Mutations in a nanobody modelled against a Sulfolobaceae HTH domain-containing protein

The target is an HTH domain-containing protein from Sulfolobaceae, possibly a single domain of it.

Target sequence: MDMELTPRLQDIIEILKVKGEVNVQDLALQLKVSPKTAKGYVRELERLGYASMDESGNIKLALDNSNQIEKNS

Starting nanobody, numbered sequentially along the chain: QVQLVESGGGLVQPGGSLRLSCAASGIIGGLNVYGWYRQAPGKQRELVARSGFRGRTEYADSVKGRFTISRDNDKSTVYLQMNSLKPEDTAVYYCNIRSLNLDTIRVSESWGQGTQVTVSS

The predicted pose of the binder on its target:
């Protein structure tokens, strides 16, 4: 079953594809929303498993999903 | 498209352990998120475990500390190690994948057929 991300979440994925890493404050400015609203979008992408945000608010795609799960030791 | 086949279910006594496997095929490139869900008779399907970025995992509160999700990248296989099993863990367990295509920015979701886990004395 196919699902579409909301247009806003799609925009964020595109930004992360191009920039690699972006701070949530800069993302908020680019999207013309508050930092709180931008964090909400990013947390949804985190819940879906497509992005992550560190303690400093830096956001990137989860490009290495193979490392979500520990490698066999 | 993507096909998922679960295995490893069965009948086990309370306190026992099982390891579920989910073999994935037909995966198209992109970002892939794996999860395990379960559905007991008469209940809604619920999340059990979902893998996140860099070891960030989500577990249902009822299984934390007892269940562990893992993946073997070489075999395209996802596992659920279930320890200290309880009768309330009895359910059909489903493997799930959500794939984000980075060219189209579309998400596809696929489910396995399920594997039965029964915890009974």
């Amino acid at each position: 079953m196919d699902m579409e991300l909301t247009p806003r979440l799609q925009d964020i994925i595109e930004i992360l594809k191009v920039k690699g890493e972006v701070n949530v404050q800069d993302l908020a400015l680019q999207l013309k929303v508050s930092p709180k609203t931008a964090k909400g979008y990013v947390r949804e992408l985190e819940r879906l498993g497509y992005a992550s945000m560190d303690e400093s608010g830096n956001i990137k795609l989860a490009l290495d999903n193979s490392n979500q799960i520990e490698k066999n030791s | 498209q993507v096909q998922l086949v679960e295995s490893g279910g069965g009948l086990v006594q309370p306190g026992g352990s099982l390891r579920l496997s989910c073999a994935a095929s037909g995966i198209i490139g992109g970002l892939n998120v794996y999860g395990w869900y379960r559905q007991a008779p008469g209940k809604q399907r619920e999340l059990v475990a979902r893998s996140g970025f860099r070891g960030r995992t989500e577990y249902a509160d009822s299984v934390k500390g007892r269940f562990t999700i893992s993946r073997d990248n070489d075999k395209s296989t996802v596992y659920l190690q279930m320890n200290s099993l309880k009768p309330e863990d009895t359910a059909v367990y489903y493997c799930n994948i959500r794939s984000l295509n980075l060219d189209t920015i579309r998400v596809s979701e696929s489910w396995g057929q399920g594997t039965q886990v029964t915890v009974s004395s």

All structures and effects come from computational prediction, and none is confirmed by experiment.

With L31D + V33T + L102Y + D103E in place, the binder is predicted to underperform the starting sequence, which remains the parent. These mutations make CDR1 more polar and enlarge two CDR3 side chains. Neither sequence has a reliable pose, so contacts cannot explain the result.

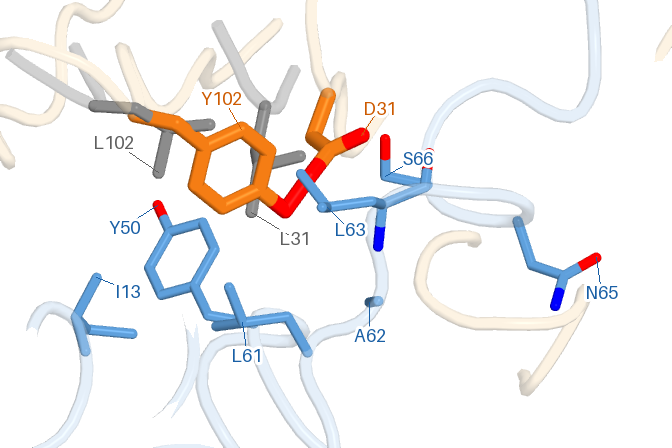
L31D and L102Y near target Tyr50, Leu61 and Leu63, with old side chains gray, new ones orange and target residues blue. Only one of the repeated predictions is pictured each time, with dashes for its possible hydrogen bonds; the text counts only contacts that most of the models share.

The predicted outcome of L31N is a less stable complex. This variant isolates a polar replacement in CDR1 and suggests a preference for a hydrophobic residue there, although its pose is also uncertain.

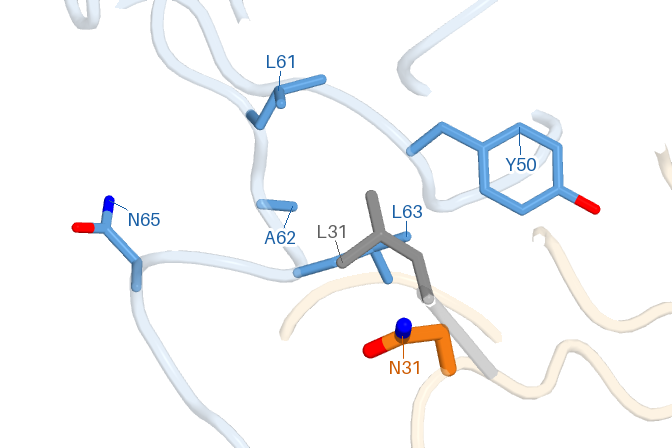
L31N with target Tyr50, Leu61 and Leu63.

The G52L + R56S + R98K + I105V change seems to hurt predicted binding. It alters CDR2 and CDR3 together without producing a dependable pose, so no single mutation can be blamed.

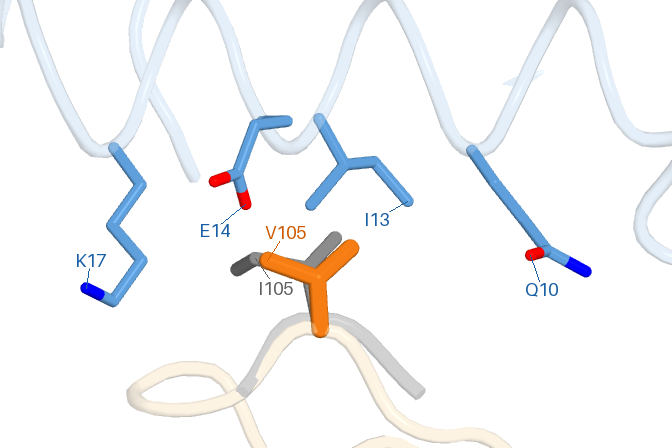
I105V with target Gln10, Ile13 and Glu14, the old binder laid onto the new pose.

When introduced into this binder, R50E has little effect on predicted binding. Reversing this CDR2 charge leaves the placement unresolved, and the parent sequence is retained.

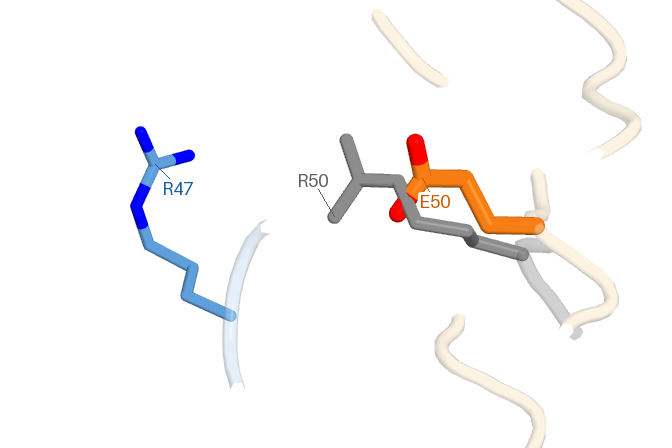
R50E with target Arg47.

What F53G does to predicted binding is strengthen it, and the variant becomes the parent sequence. A defined pose now appears, with binder Gly53 in CDR2 just grazing target Gly49 and Ala62. Because glycine itself contributes so little contact, the gain probably comes from removing an obstructive ring or freeing the loop backbone.

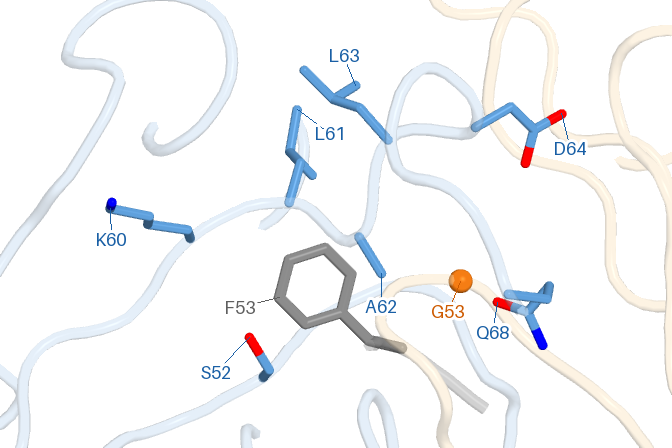
F53G with target Lys60, Leu61 and Ala62.

The G29Q + G52A + R98P + L102N variant is predicted to bind less tightly than the parent sequence. In the parent, binder Gly29 and Gly52 brush target Asp64 and Gly49, respectively. In CDR3, Arg98 rests against target Met3, and the Leu102 backbone hydrogen-bonds to target Lys17. The variant has no reliable pose, possibly because proline restricts CDR3 and removes the long arginine side chain.

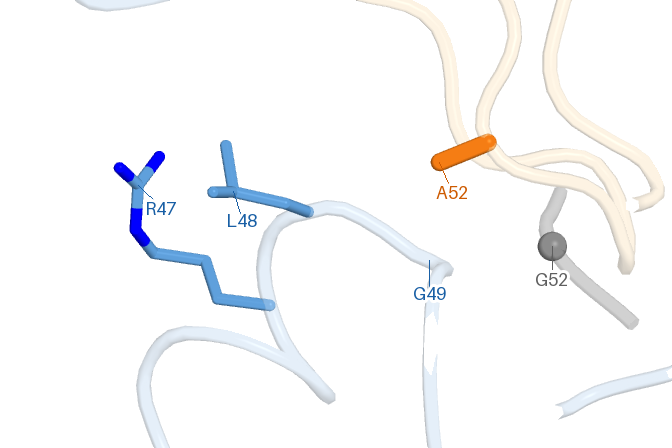
G52A with target Arg47, Leu48 and Gly49.

With G55L in place, the binder appears to fall short of the parent sequence in predicted binding, and the pose becomes uncertain. Binder Gly55 has no persistent target contact to lose, so the cost may lie in the shape of CDR2, as glycine permits turns that leucine disfavors.

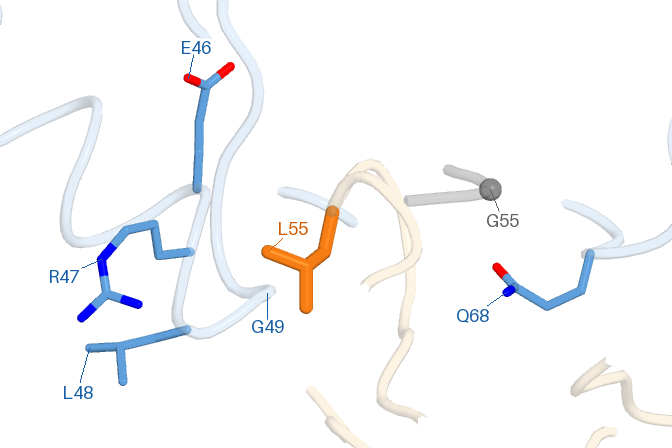
G55L with target Glu46, Arg47 and Gly49, the variant laid onto the earlier design's pose.

The computed outcome of G29A + L31I + G55S + L100W is a much less stable complex, without a defined pose. In the parent sequence, binder Leu31 lies against target Tyr50, Leu61, Ala62 and Leu63, and binder Leu100 against target Ile13 and Tyr50. Tryptophan may crowd this hydrophobic surface, but the loss of two loop glycines could also be responsible.

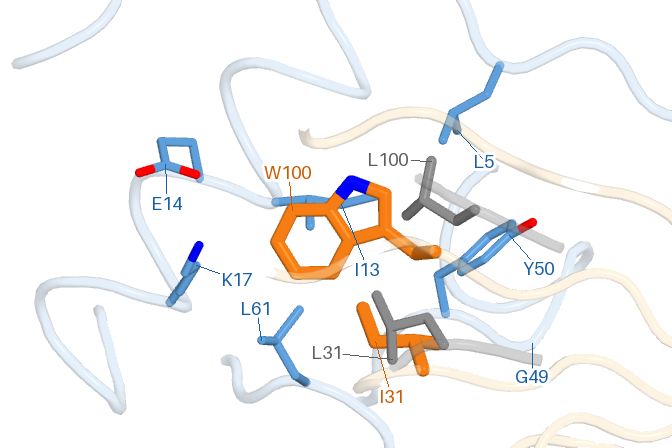
L31I and L100W with target Ile13, Tyr50 and Leu61.

The G30E + S51P + L100P + I105V change seems to hurt predicted binding severely, again leaving no trustworthy pose. It affects binder Gly30, which shares a backbone hydrogen bond with target Asp64, and Ser51, which has no lasting contact. It also alters the packing residues Leu100 and Ile105, the latter lying on target Gln10 and Ile13. Two new prolines may distort the loops, although neither is tested alone.

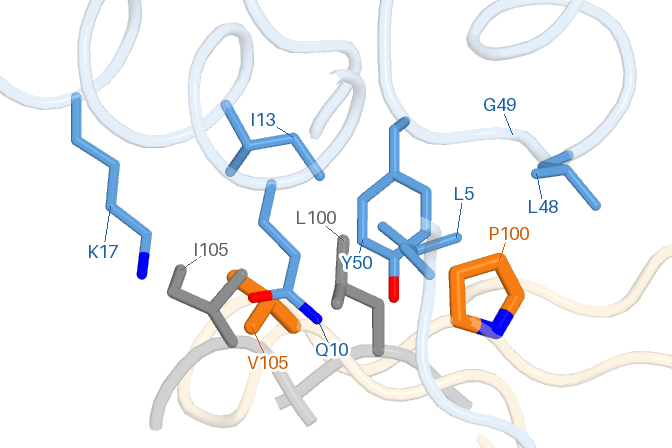
I105V and L100P with target Gln10, Ile13 and Tyr50.

When introduced into this binder, G30D leaves predicted binding about the same and is not retained. Binder Asp30 forms a salt bridge with target Lys71 in place of the backbone bond to target Asp64. The pose shifts, bringing binder Leu102 against target Leu61 while binder Asn32 loses its hydrogen bonds to target Asp64. The gains and losses apparently cancel.

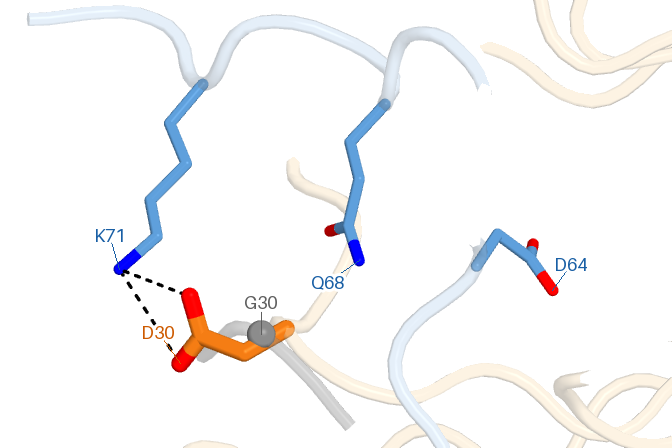
G30D with target Asp64, Gln68 and Lys71.

What G52L + R54G + I105V + V107I does to predicted binding is strengthen it greatly, and all four mutations enter the parent sequence. Binder Leu52 packs against target Gly49, which glycine only grazed. Binder Arg54 had hydrogen-bonded to target Ser52 and rested on Ala62, but sat close to the like charge of target Lys60. Gly54 removes that likely repulsion and bonds backbone to backbone with target Ala62 and Leu63.

In CDR3, Val105 keeps the packing on target Gln10 and Ile13, reaches Glu14 and adds a backbone hydrogen bond to Gln10. Binder Ile107, like valine, pairs its backbone with target Met3 and lies against Met3, Leu5 and Tyr50. Binder Gly53 and Arg98 gain backbone hydrogen bonds to target Gly49 and Tyr50, respectively, while CDR1 gives up contacts with target Ala62 and Asp64. A closer CDR2 fit is a plausible cause, but no mutation is isolated, and G52L and I105V also occur in earlier, weaker combinations.

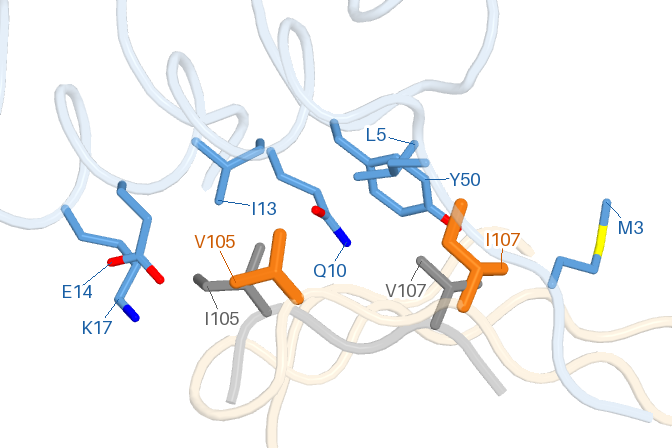
V107I and I105V with target Met3, Leu5, Gln10 and Ile13.

The L31I variant is predicted to bind more tightly than the parent sequence and replaces it. Binder Ile31 keeps the contacts with target Tyr50, Leu61 and Leu63 and recovers the one with Ala62. Branching nearer the backbone seems to suit this hydrophobic patch. The poor result of the earlier combination containing L31I may therefore reflect its other mutations or its different parent.

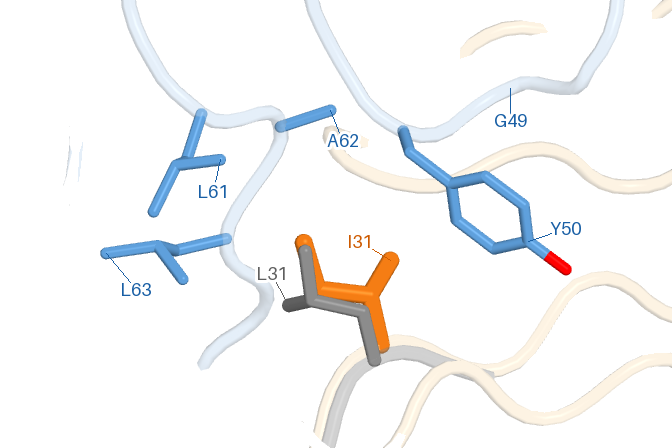
L31I with target Tyr50, Leu61, Ala62 and Leu63.

With T57K + L102F + I107T + S108G in place, the binder is predicted to fall far below the parent sequence. Binder positions 57 and 108 have little or no contact before or after, and Phe102 adds packing on target Lys17, Leu61 and Leu63. Binder Thr107 gains a hydrogen bond to the target Met3 backbone but no longer packs against that residue. The pose shifts, breaking the Ile31 contact with target Ala62 and the backbone bonds from binder Gly53 and Arg98. A polar residue at the hydrophobic position 107 is one possible cause among the four.

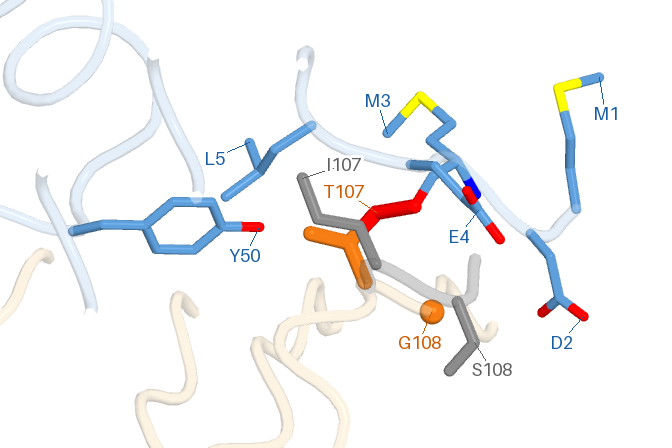
I107T and S108G with target Met1, Met3, Leu5 and Tyr50.

The predicted outcome of V105G is a less stable complex. Binder residue 105 loses its packing on target Gln10, Ile13 and Glu14 and its bond to Gln10, pairing instead with the target Leu5 backbone. Binder Arg98 also leaves target Met3. Binder Leu100 and Leu102 gain packing and Asp103 forms a salt bridge with target Lys17, but these apparently cannot replace valine's coverage of the helix.

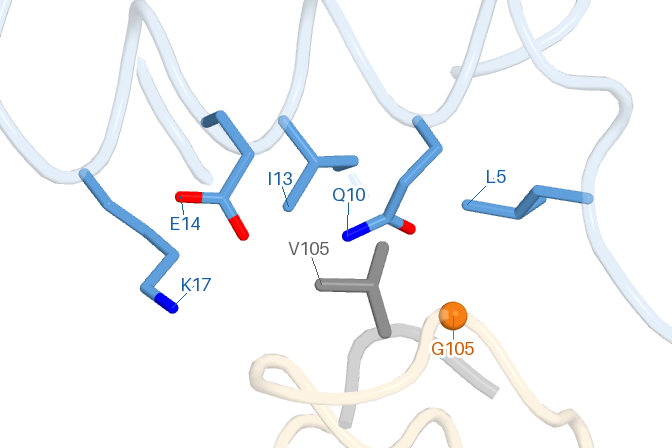
V105G with target Leu5, Gln10, Ile13 and Glu14.

The R50F + G55T + R56Y + L102Y change seems to hurt predicted binding badly, and no reliable pose remains. In the parent sequence, binder Arg50 hydrogen-bonds to the backbone of target Arg47, and binder Arg56 to that of target Glu46 and Ala51. Aromatic rings are unlikely to reproduce these bonds. The variant also replaces binder Gly55 and Leu102, whose backbone bonds to target Lys17, so the cause remains unassigned.

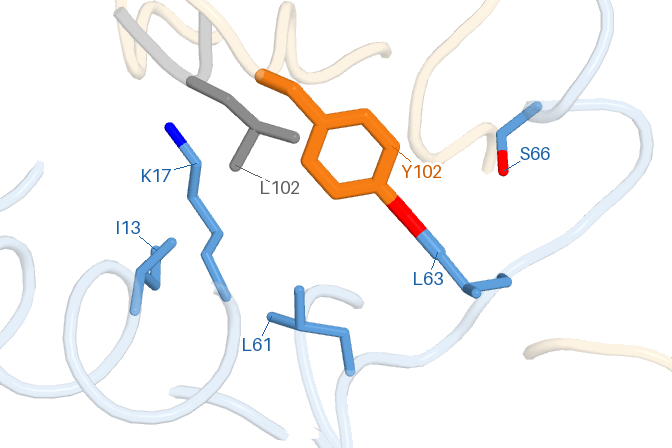
L102Y with target Lys17, Leu61 and Leu63.

When introduced into this binder, D103A has essentially no effect on predicted binding, and the parent sequence stands. Both aspartate and alanine make only marginal contact with target Lys17, suggesting that this charge contributes little in the present pose.

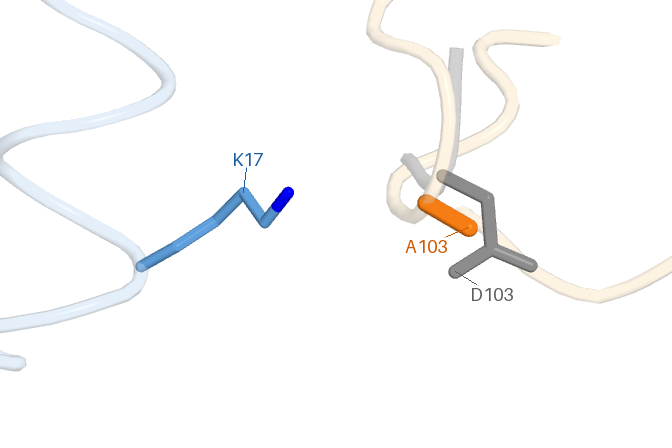
D103A with target Lys17.

What I107M does to predicted binding is weaken it. Binder Met107 preserves the backbone pairing with target Met3 and the packing on Met3, Leu5 and Tyr50, so its own contacts do not explain the loss. Elsewhere, binder Leu100 gains target Ile13, while binder Ile31 and Arg98 lose their packing on target Ala62 and Met3, respectively. The flexible, unbranched methionine may position the loop less well.

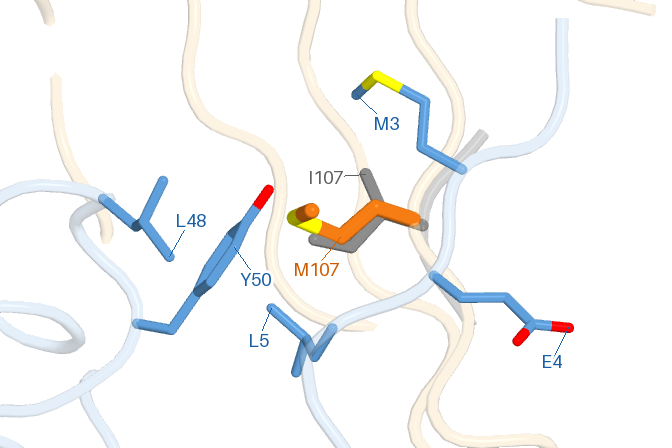
I107M with target Met3, Leu5 and Tyr50.

The best design carries L31I + G52L + F53G + R54G + I105V + V107I. It has a confidently modelled interface and is predicted to bind far better than the starting nanobody.

Final sequence: QVQLVESGGGLVQPGGSLRLSCAASGIIGGINVYGWYRQAPGKQRELVARSLGGGRTEYADSVKGRFTISRDNDKSTVYLQMNSLKPEDTAVYYCNIRSLNLDTVRISESWGQGTQVTVSS

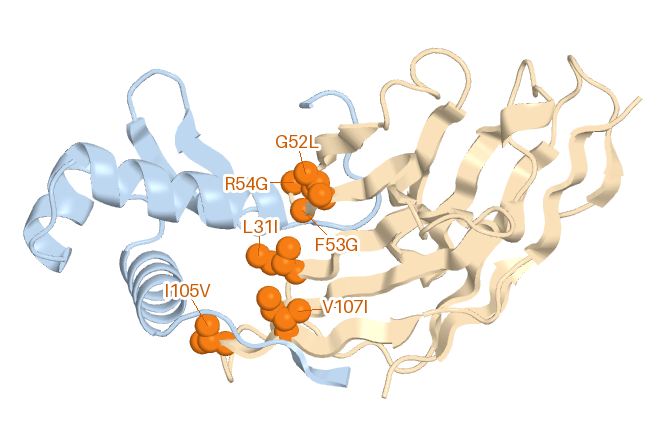
The final complex, with the target pale blue, the binder pale orange and side chains that differ from the start as orange spheres.

The predictions favor a binder that covers the hydrophobic surface around target Tyr50 with branched aliphatic side chains. Binder Ile31 covers target Tyr50 and Leu61 to Leu63, supported at Tyr50 by binder Val33 and Leu100. Binder Val105 covers the helix at target Gln10, Ile13 and Glu14, and binder Ile107 covers target Met3 and Leu5. Backbone hydrogen bonds from binder Ile107 and Glu109 hold target Met3 and Met1, with binder Arg98 also packing on Met3.

In CDR2, the favored arrangement has Leu52 against target Gly49, glycines at 53 and 54 bonding to the backbone of target Gly49 and Ala62, and arginines at 50 and 56 reaching the target backbone. Binder framework residue Arg71 adds a salt bridge to target Asp64. Single mutations argue against phenylalanine at binder position 53, leucine at 55, glycine at 105, methionine at 107 and, less securely, asparagine at 31. Loop prolines and added aromatic rings are disfavored only in combinations, while extra salt bridges bring no predicted gain where they come at the expense of existing contacts.